The target is a lipoyl-binding domain-containing protein from Bacillales, possibly a single domain of it. The binder, an antibody Fv, meets a surface of strands and loops where acidic and polar side chains lie beside a hydrophobic patch.

Target sequence: MFEELITSPYNGVVQQVLVKEHVRIYEWEPLFMIKNDNGELLPVKVGVSGEIQSLEVQEGDNVIPGMVLAYVKEELVVSACD

Starting Fv: VH: EVQLVQSGPELKKPGASVKVSCKASGYTFTFYAINWVRQAPGQGLEWMGWISVLEGYATYADDFKGRFVFSLDTSVSTAYLQISSLKAEDTAVYYCERLGRGSNWGQGTLVTVSS VL: DIQVTQSPSSLSASVGDRVTITCITSTDIRSRLNWYQQKPGKVPKLLISGASYLKPGVPSRFSGSGSGTDFTLTISSLQPEDVATYYCLQLYGGTWTFGQGTKVEIK

Backbone model:
Amino acid sequence: MFEELITSPYNGVVQQVLVKEHVRIYEWEPLFMIKNDNGELLPVKVGVSGEIQSLEVQEGDNVIPGMVLAYVKEELVVSACD
Amino acid sequence: EVQLVQSGPELKKPGASVKVSCKASGYTFTFYAINWVRQAPGQGLEWMGWISVLEGYATYADDFKGRFVFSLDTSVSTAYLQISSLKAEDTAVYYCERLGRGSNWGQGTLVTVSS
Amino acid sequence: DIQVTQSPSSLSASVGDRVTITCITSTDIRSRLNWYQQKPGKVPKLLISGASYLKPGVPSRFSGSGSGTDFTLTISSLQPEDVATYYCLQLYGGTWTFGQGTKVEIK
């Protein structure tokens, strides 16, 4: 299992948090909606499935690029290939 | 519990340097940025800039570009503010704040610059 | 730099009064505004982020509103413990700016 930090790519405010601690997430599902400085509402997604280990922000929090939004324990999908 | 504990007061002469420390505990230090704010005696708050702990990248307000340097030691969960070529107008309380979640401020560090 | 004009610079009100503090910015900052409280002799405390998001533990008598260039902090029923200086901070773009502060007193 690998651990992944989900970071903000934007200056902005957390508009929505779409996940909770200890819930399973799926590849490319939106986890957060960030309203950036231009007023655009942008999703934050990751390309892995896994479980949210910690949630580091809540709605209304200000973020800058590189701040951690969540910490995910990645689960690799094992193919049925023997 | 989240805590930011700053170094003690400093008395300095003009032209000297000072390094203020801000030791974080109760959270994962690399997950949040650190904001630096100044308050001269009897005055309002001034935003100095922030540093991304994960990436180590700092942004400074225009008035604080030059003599003011933010740095980090992640091995001891500590942020630093260094001020070089101190001037009398640098006399102030300097605060660190964990940017983002909650409201977590250091207790402030008084730097006094006098001849 | 984005100019921030906070008003009034000071006010005096009775316990139970509704108090309104305003910040006006020189350019549209969307909702990128924080409100801070600093009680005498204390460190600042973040009350409101994103113009209107009340932080956990902040009494519900505090509220924030506005977007664009005009922003308001409201205390619906002033209490003795609300004696403080209040600051707005604009966080739009690469440089951030505090307002000059509003000192609130009980008369």

Every structure here is predicted, and every binding outcome is inferred from those models rather than measured. Numbering runs sequentially along each chain, without an antibody scheme. Each design is compared with the parent sequence, the best one up to that point.

Design 1 makes light-chain R30S, replacing an arginine that hydrogen-bonds to the backbone of target N38 and rests against G39. Predicted affinity increases, and the change is kept. The serine only grazes target K35, D37 and G39, while light-chain Y92 gains a hydrogen bond to target N38. A smaller side chain may let the neighboring loop settle better.

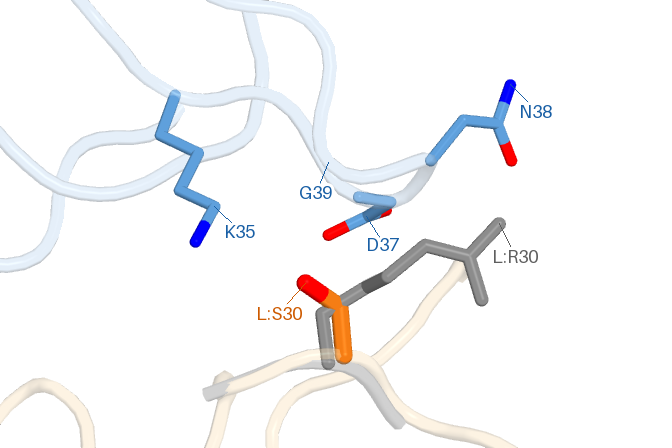
Light-chain R30S, with the old side chain gray, the new one orange, and target K35, D37, N38 and G39 blue. Throughout, dashed lines are the polar contacts of just the one model drawn; only those that persist from model to model count as bonds in the text.

Design 2 makes light-chain Y53V. The tyrosine hydrogen-bonds to target Q15 and lies against E59 and G60. The design ranks worse and is dropped. Valine reaches only target G60, so it is probably too short to cover this surface.

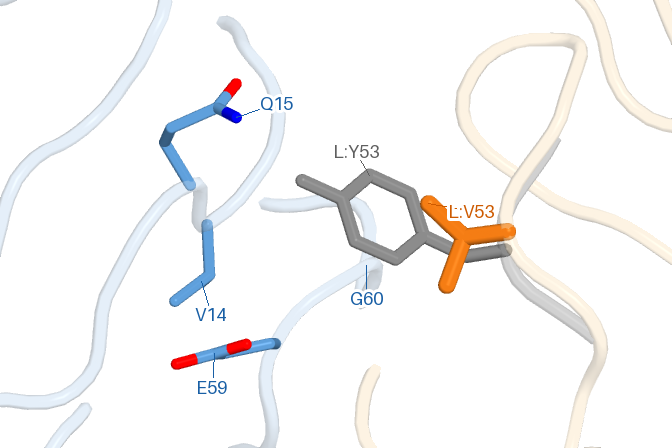
Light-chain Y53V beside target V14, Q15, E59 and G60.

Design 3 is heavy-chain F31N+L99Y. The phenylalanine contacts target L5, E56 and V68, with a backbone hydrogen bond to V68, and the leucine touches target I64 and M67. The pair is computed to be strongly unfavorable and is discarded. No reliable binding arrangement emerges. Adding polarity at two hydrophobic contacts is a plausible cause, but neither change is isolated.

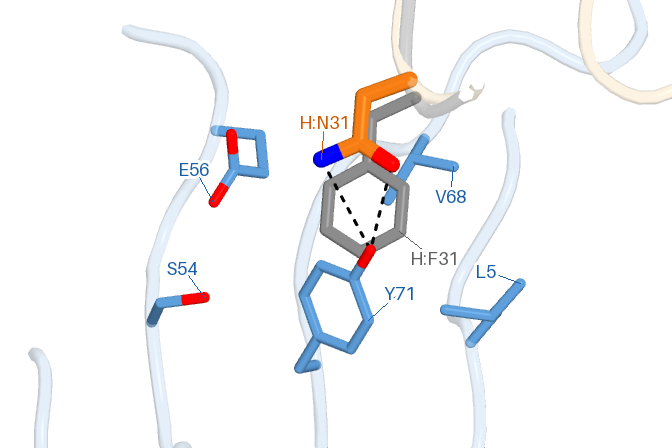
Heavy-chain F31N with target L5, S54, E56, V68 and Y71.

Design 4 makes light-chain S49D, at a framework serine that hydrogen-bonds to the backbone of target G60. Predicted affinity decreases sharply, and serine stays. The complex cannot be modelled with confidence. Aspartate lacks the hydroxyl donor and may also be repelled by nearby target D61.

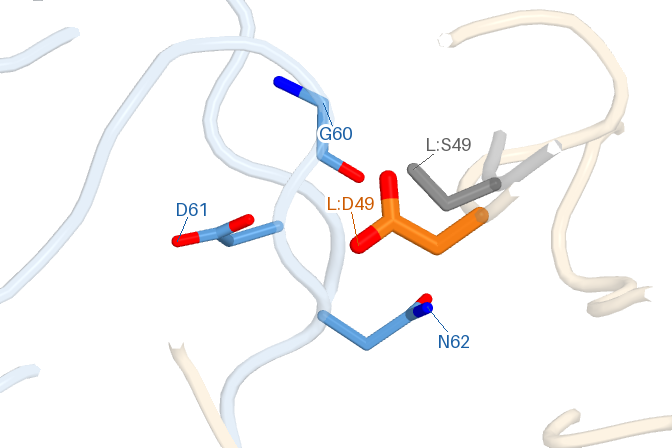
Light-chain S49D near target G60, D61 and N62.

Design 5 combines heavy-chain F31N + light-chain R32G. The phenylalanine sits on target L5, E56 and V68. The arginine forms a salt bridge with target D37 and hydrogen bonds to N62 and the G12 backbone. The design ranks far worse and is rejected. Its placement on the target is uncertain, and losing two large contacting side chains together may simply remove too much interface.

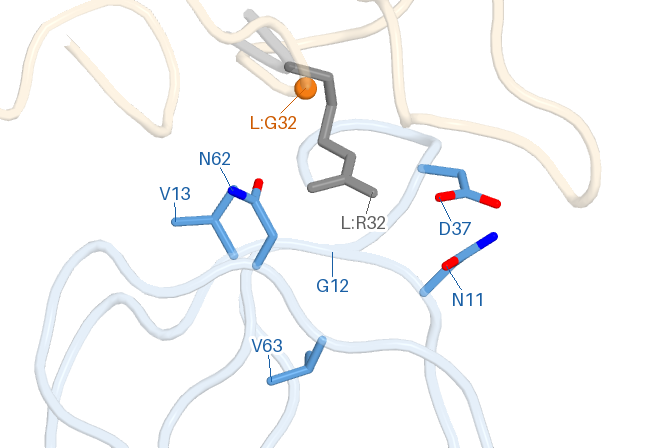
Light-chain R32G with target G12, D37, N62 and their neighbors.

Design 6 makes light-chain N34Q, lengthening an amide side chain that hydrogen-bonds to target N62. The modelled interface deteriorates, so asparagine remains. Glutamine loses the bond and hardly contacts that residue, suggesting that the extra methylene puts the amide out of position.

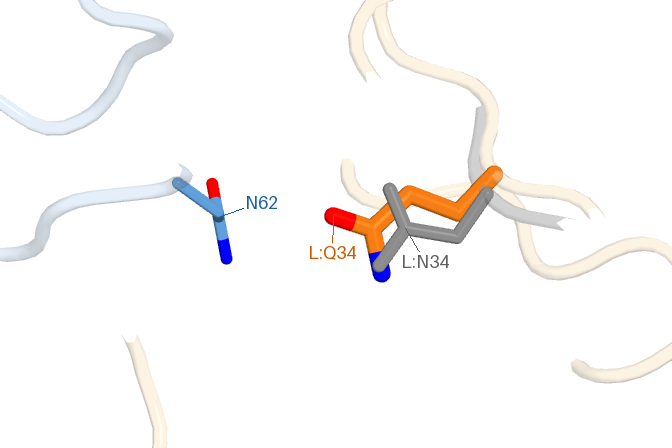
Light-chain N34Q beside target N62.

Design 7 is heavy-chain L99F + light-chain G94S. The leucine touches target I64 and M67, while the glycine has no stable contact. The pair is predicted to improve binding and enters the parent sequence. Phenylalanine lies against target N62, V63 and M67, and the serine makes no lasting contact. The broader ring may fit this surface better, although an indirect effect of the serine cannot be excluded.

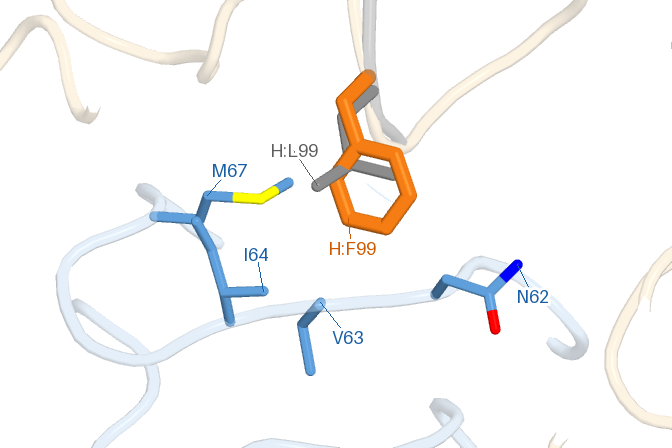
Heavy-chain L99F with target N62, V63, I64 and M67.

Design 8 makes light-chain R32L, replacing the arginine that pairs with target D37 and hydrogen-bonds to G12 and N62. The change is computed to be favorable and is carried forward. Leucine gives up those polar bonds but still packs against target G12 and D37. The arginine's bonds may not repay the cost of desolvating and immobilizing it.

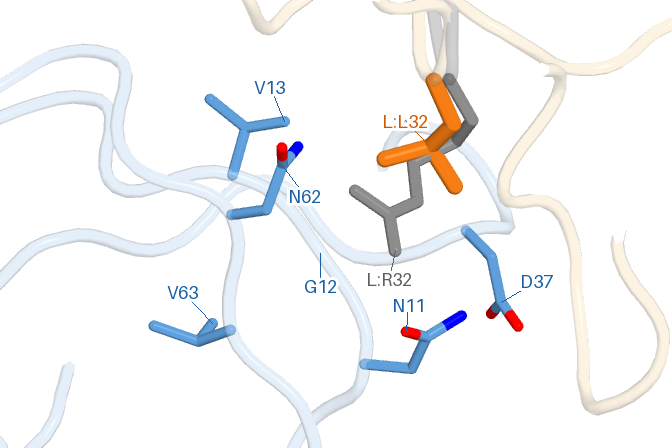
Light-chain R32L with target N11, G12, V13, D37, N62 and V63.

Design 9 joins heavy-chain F99L + light-chain Y92R. The phenylalanine covers target N62, V63 and M67, and the tyrosine touches target D37. Predicted affinity decreases, and neither change is kept. Leucine returns to target I64 and M67, while arginine hydrogen-bonds to target N38 and the D37 backbone. The result fits a preference for a ring at heavy-chain 99, though the arginine may carry its own cost.

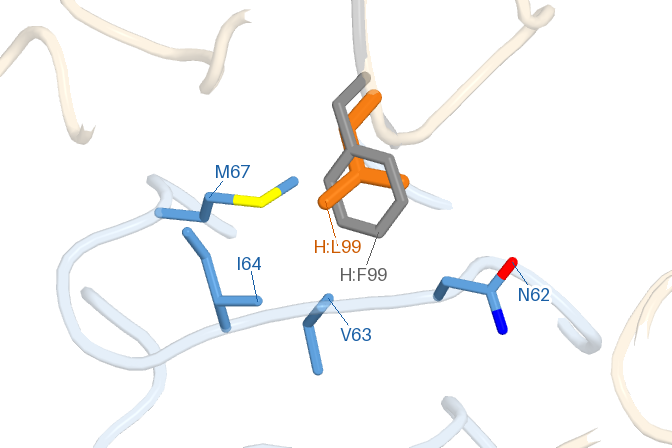
Heavy-chain F99L with target N62, V63, I64 and M67.

Design 10 is heavy-chain F99Y + light-chain Y53F. The first adds a hydroxyl to the ring on target N62, V63 and M67, and the second removes one from the ring now on target V13, E59 and G60. The ranking is essentially unchanged, and the parent sequence stands. The new tyrosine contacts target N62 and I64, while the new phenylalanine keeps its predecessor's contacts and adds target Q15. Both swaps appear tolerated, unless their effects cancel.

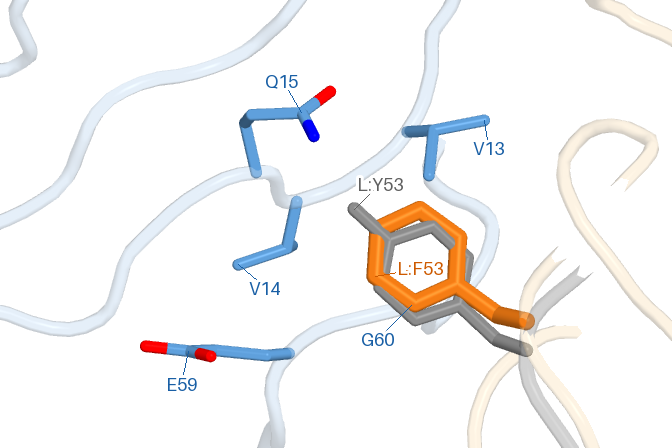
Light-chain Y53F beside target V13, V14, Q15, E59 and G60.

Design 11 makes heavy-chain S52V + light-chain T95S, at two residues without persistent target contacts. The modelled interface improves, and both changes are adopted. Valine reaches target I64 and G66, whereas the light-chain serine remains unengaged. Added hydrophobic packing is the likelier explanation, but the changes are not tested separately.

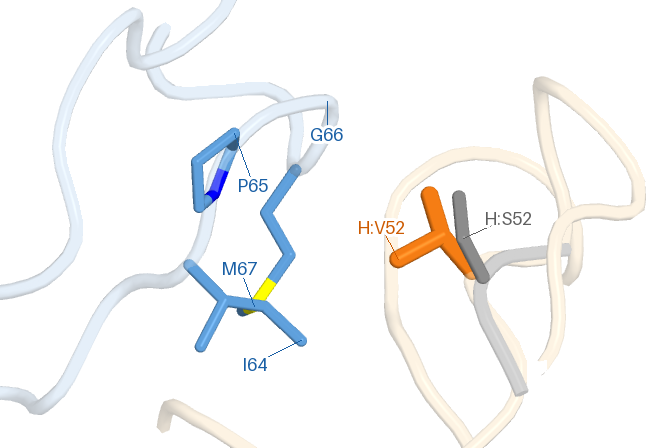
Heavy-chain S52V with target I64, P65, G66 and M67.

Design 12 makes heavy-chain G100P, where glycine lightly brushes target D61, N62 and M67. The change is predicted to impair binding and is dropped. Proline packs against target N62 and M67, but adjacent heavy-chain R101 loses its contact with target Q58. The rigid ring may restrict a loop shape that glycine allows.

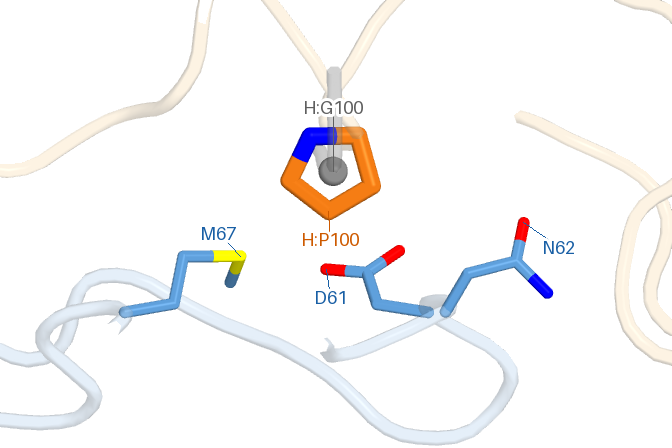
Heavy-chain G100P near target D61, N62 and M67.

Design 13 is light-chain S49T+Y53L. The serine bonds to the target G60 backbone, and the tyrosine covers target V13, E59 and G60. Predicted affinity holds about level, and the parent sequence is retained. Threonine preserves the bond and adds contact with target N62, leucine only skims the surface, and light-chain S30 gains a hydrogen bond to the target G39 backbone. Small gains may offset the lost ring packing.

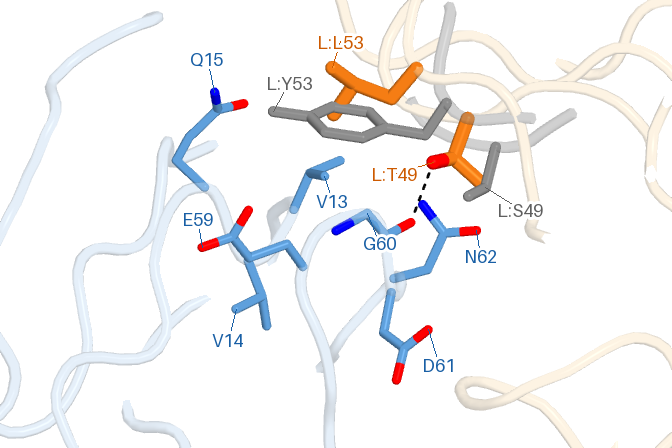
Light-chain S49T+Y53L with target V13 to Q15 and E59 to N62.

Design 14 makes light-chain Y92F, at a ring resting on target D37. The change is computed to be neutral and is not adopted. Phenylalanine makes the same contact, so the hydroxyl seems dispensable in this parent sequence.

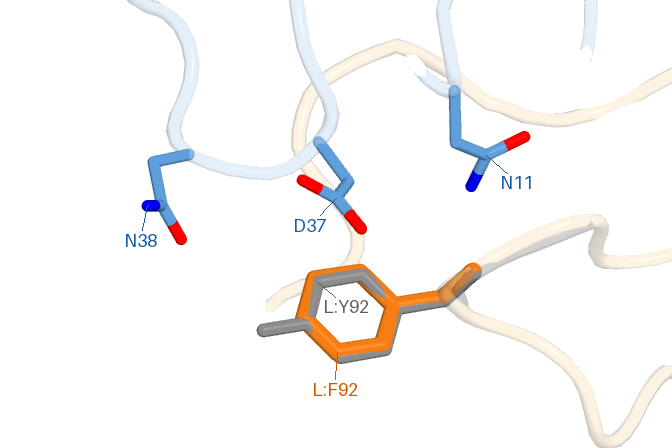
Light-chain Y92F with target N11, D37 and N38.

Design 15 makes light-chain L91T, where the leucine's backbone hydrogen-bonds to target N11. It ranks about the same, and leucine stays. The bond survives, as is reasonable for a main-chain interaction. Heavy-chain F99 loses contact with target I64 and M67, and the contacts do not explain why this carries no clear penalty.

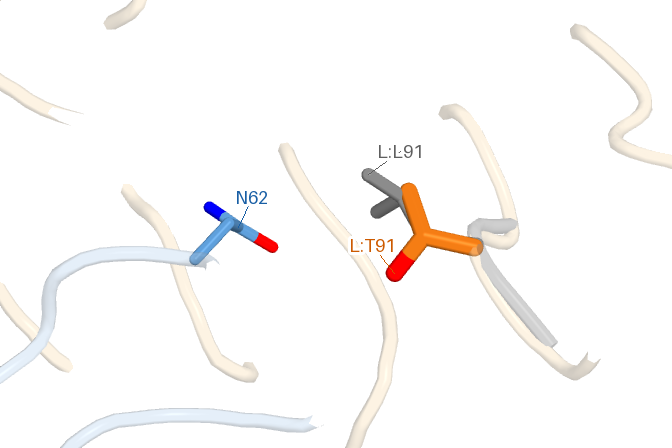
Light-chain L91T beside target N62.

Design 16 combines heavy-chain F99E + light-chain L32R. The phenylalanine now lies on target N62, I64 and M67, and the leucine on target G12 and D37. The modelled interface deteriorates severely, and the pair is rejected. Glutamate hydrogen-bonds to target N62 but abandons I64 and M67, while arginine regains its earlier polar bonds. Undoing design 8 probably accounts for part of the loss, and a charge beside the hydrophobic patch may add to it.

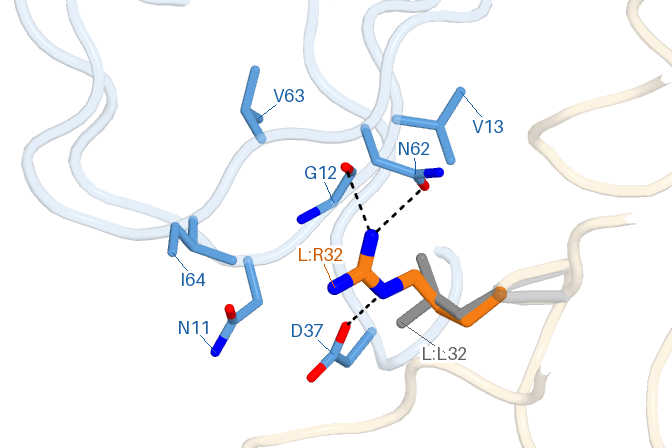
Light-chain L32R with target N11, G12, D37, N62 and their neighbors.

Design 17 is heavy-chain F31N+V52S. The phenylalanine contacts target L5, E56, V68 and Y71, and the valine touches target I64 and G66. The pair is computed to be unfavorable and is set aside. Asparagine keeps the backbone bond to target V68 and adds hydrogen bonds to E56 and Y71, but loses L5. Serine has no stable contact. The new polar bonds apparently fail to replace the packing lost across both sites.

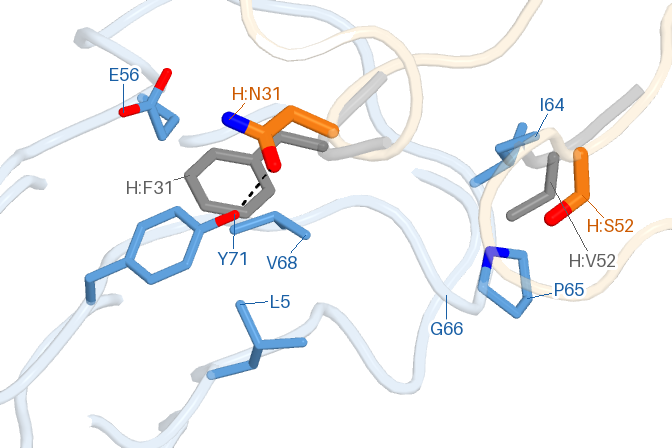
Heavy-chain F31N+V52S with target L5, E56, I64, P65, G66, V68 and Y71.

Design 18 makes light-chain S49R, replacing the serine bonded to the target G60 backbone. Predicted affinity decreases, and the parent sequence stands. Arginine forms a salt bridge with target D61, but the G60 hydrogen bond disappears and light-chain K55 loses its own bridge to target D61. The new charge seems merely to displace an existing partner.

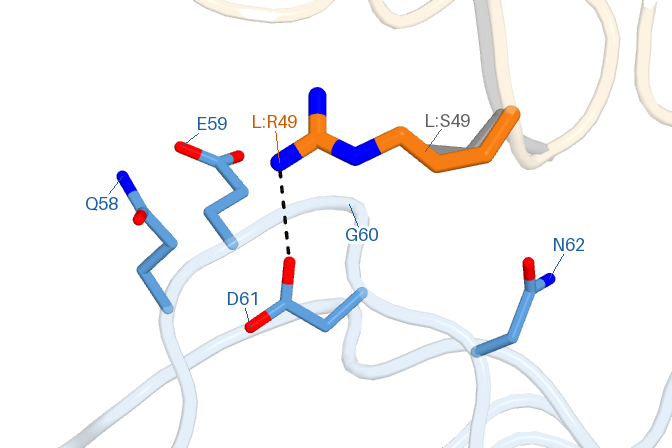
Light-chain S49R with target Q58 to N62.

The best sequence overall is design 11, carrying heavy-chain S52V+L99F and light-chain R30S+R32L+G94S+T95S. It ranks far better than the starting Fv, and its interface is predicted with confidence.

Final Fv: VH: EVQLVQSGPELKKPGASVKVSCKASGYTFTFYAINWVRQAPGQGLEWMGWIVVLEGYATYADDFKGRFVFSLDTSVSTAYLQISSLKAEDTAVYYCERFGRGSNWGQGTLVTVSS VL: DIQVTQSPSSLSASVGDRVTITCITSTDISSLLNWYQQKPGKVPKLLISGASYLKPGVPSRFSGSGSGTDFTLTISSLQPEDVATYYCLQLYGSSWTFGQGTKVEIK

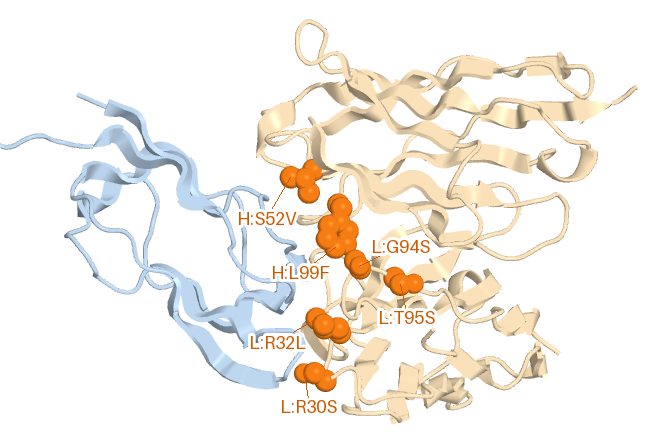
The final complex, with the target pale blue, the binder pale orange, and side chains that differ from the start as orange spheres.

The predictions favor hydrophobic coverage of target I64, G66 and M67, with an aromatic ring at heavy-chain 99 and valine at heavy-chain 52, alongside the unvaried heavy-chain W50 and light-chain W96. They also favor keeping heavy-chain F31 against target L5 and V68. The preferences at heavy-chain 31, 52 and 99 all rest on paired changes. Single changes support serine at light-chain 30 and leucine at light-chain 32 over arginine, despite the nearby acidic target D37.

Around target G60 to N62, the models prefer short polar side chains: asparagine at light-chain 34 and a small hydroxyl residue at light-chain 49, with light-chain K55 left to pair with target D61. Rings suit light-chain 53 and 92, apparently without needing their hydroxyls. The predictions argue against either charge at light-chain 49, valine at light-chain 53, proline at heavy-chain 100, and trading hydrophobic packing for extra hydrogen bonds or salt bridges.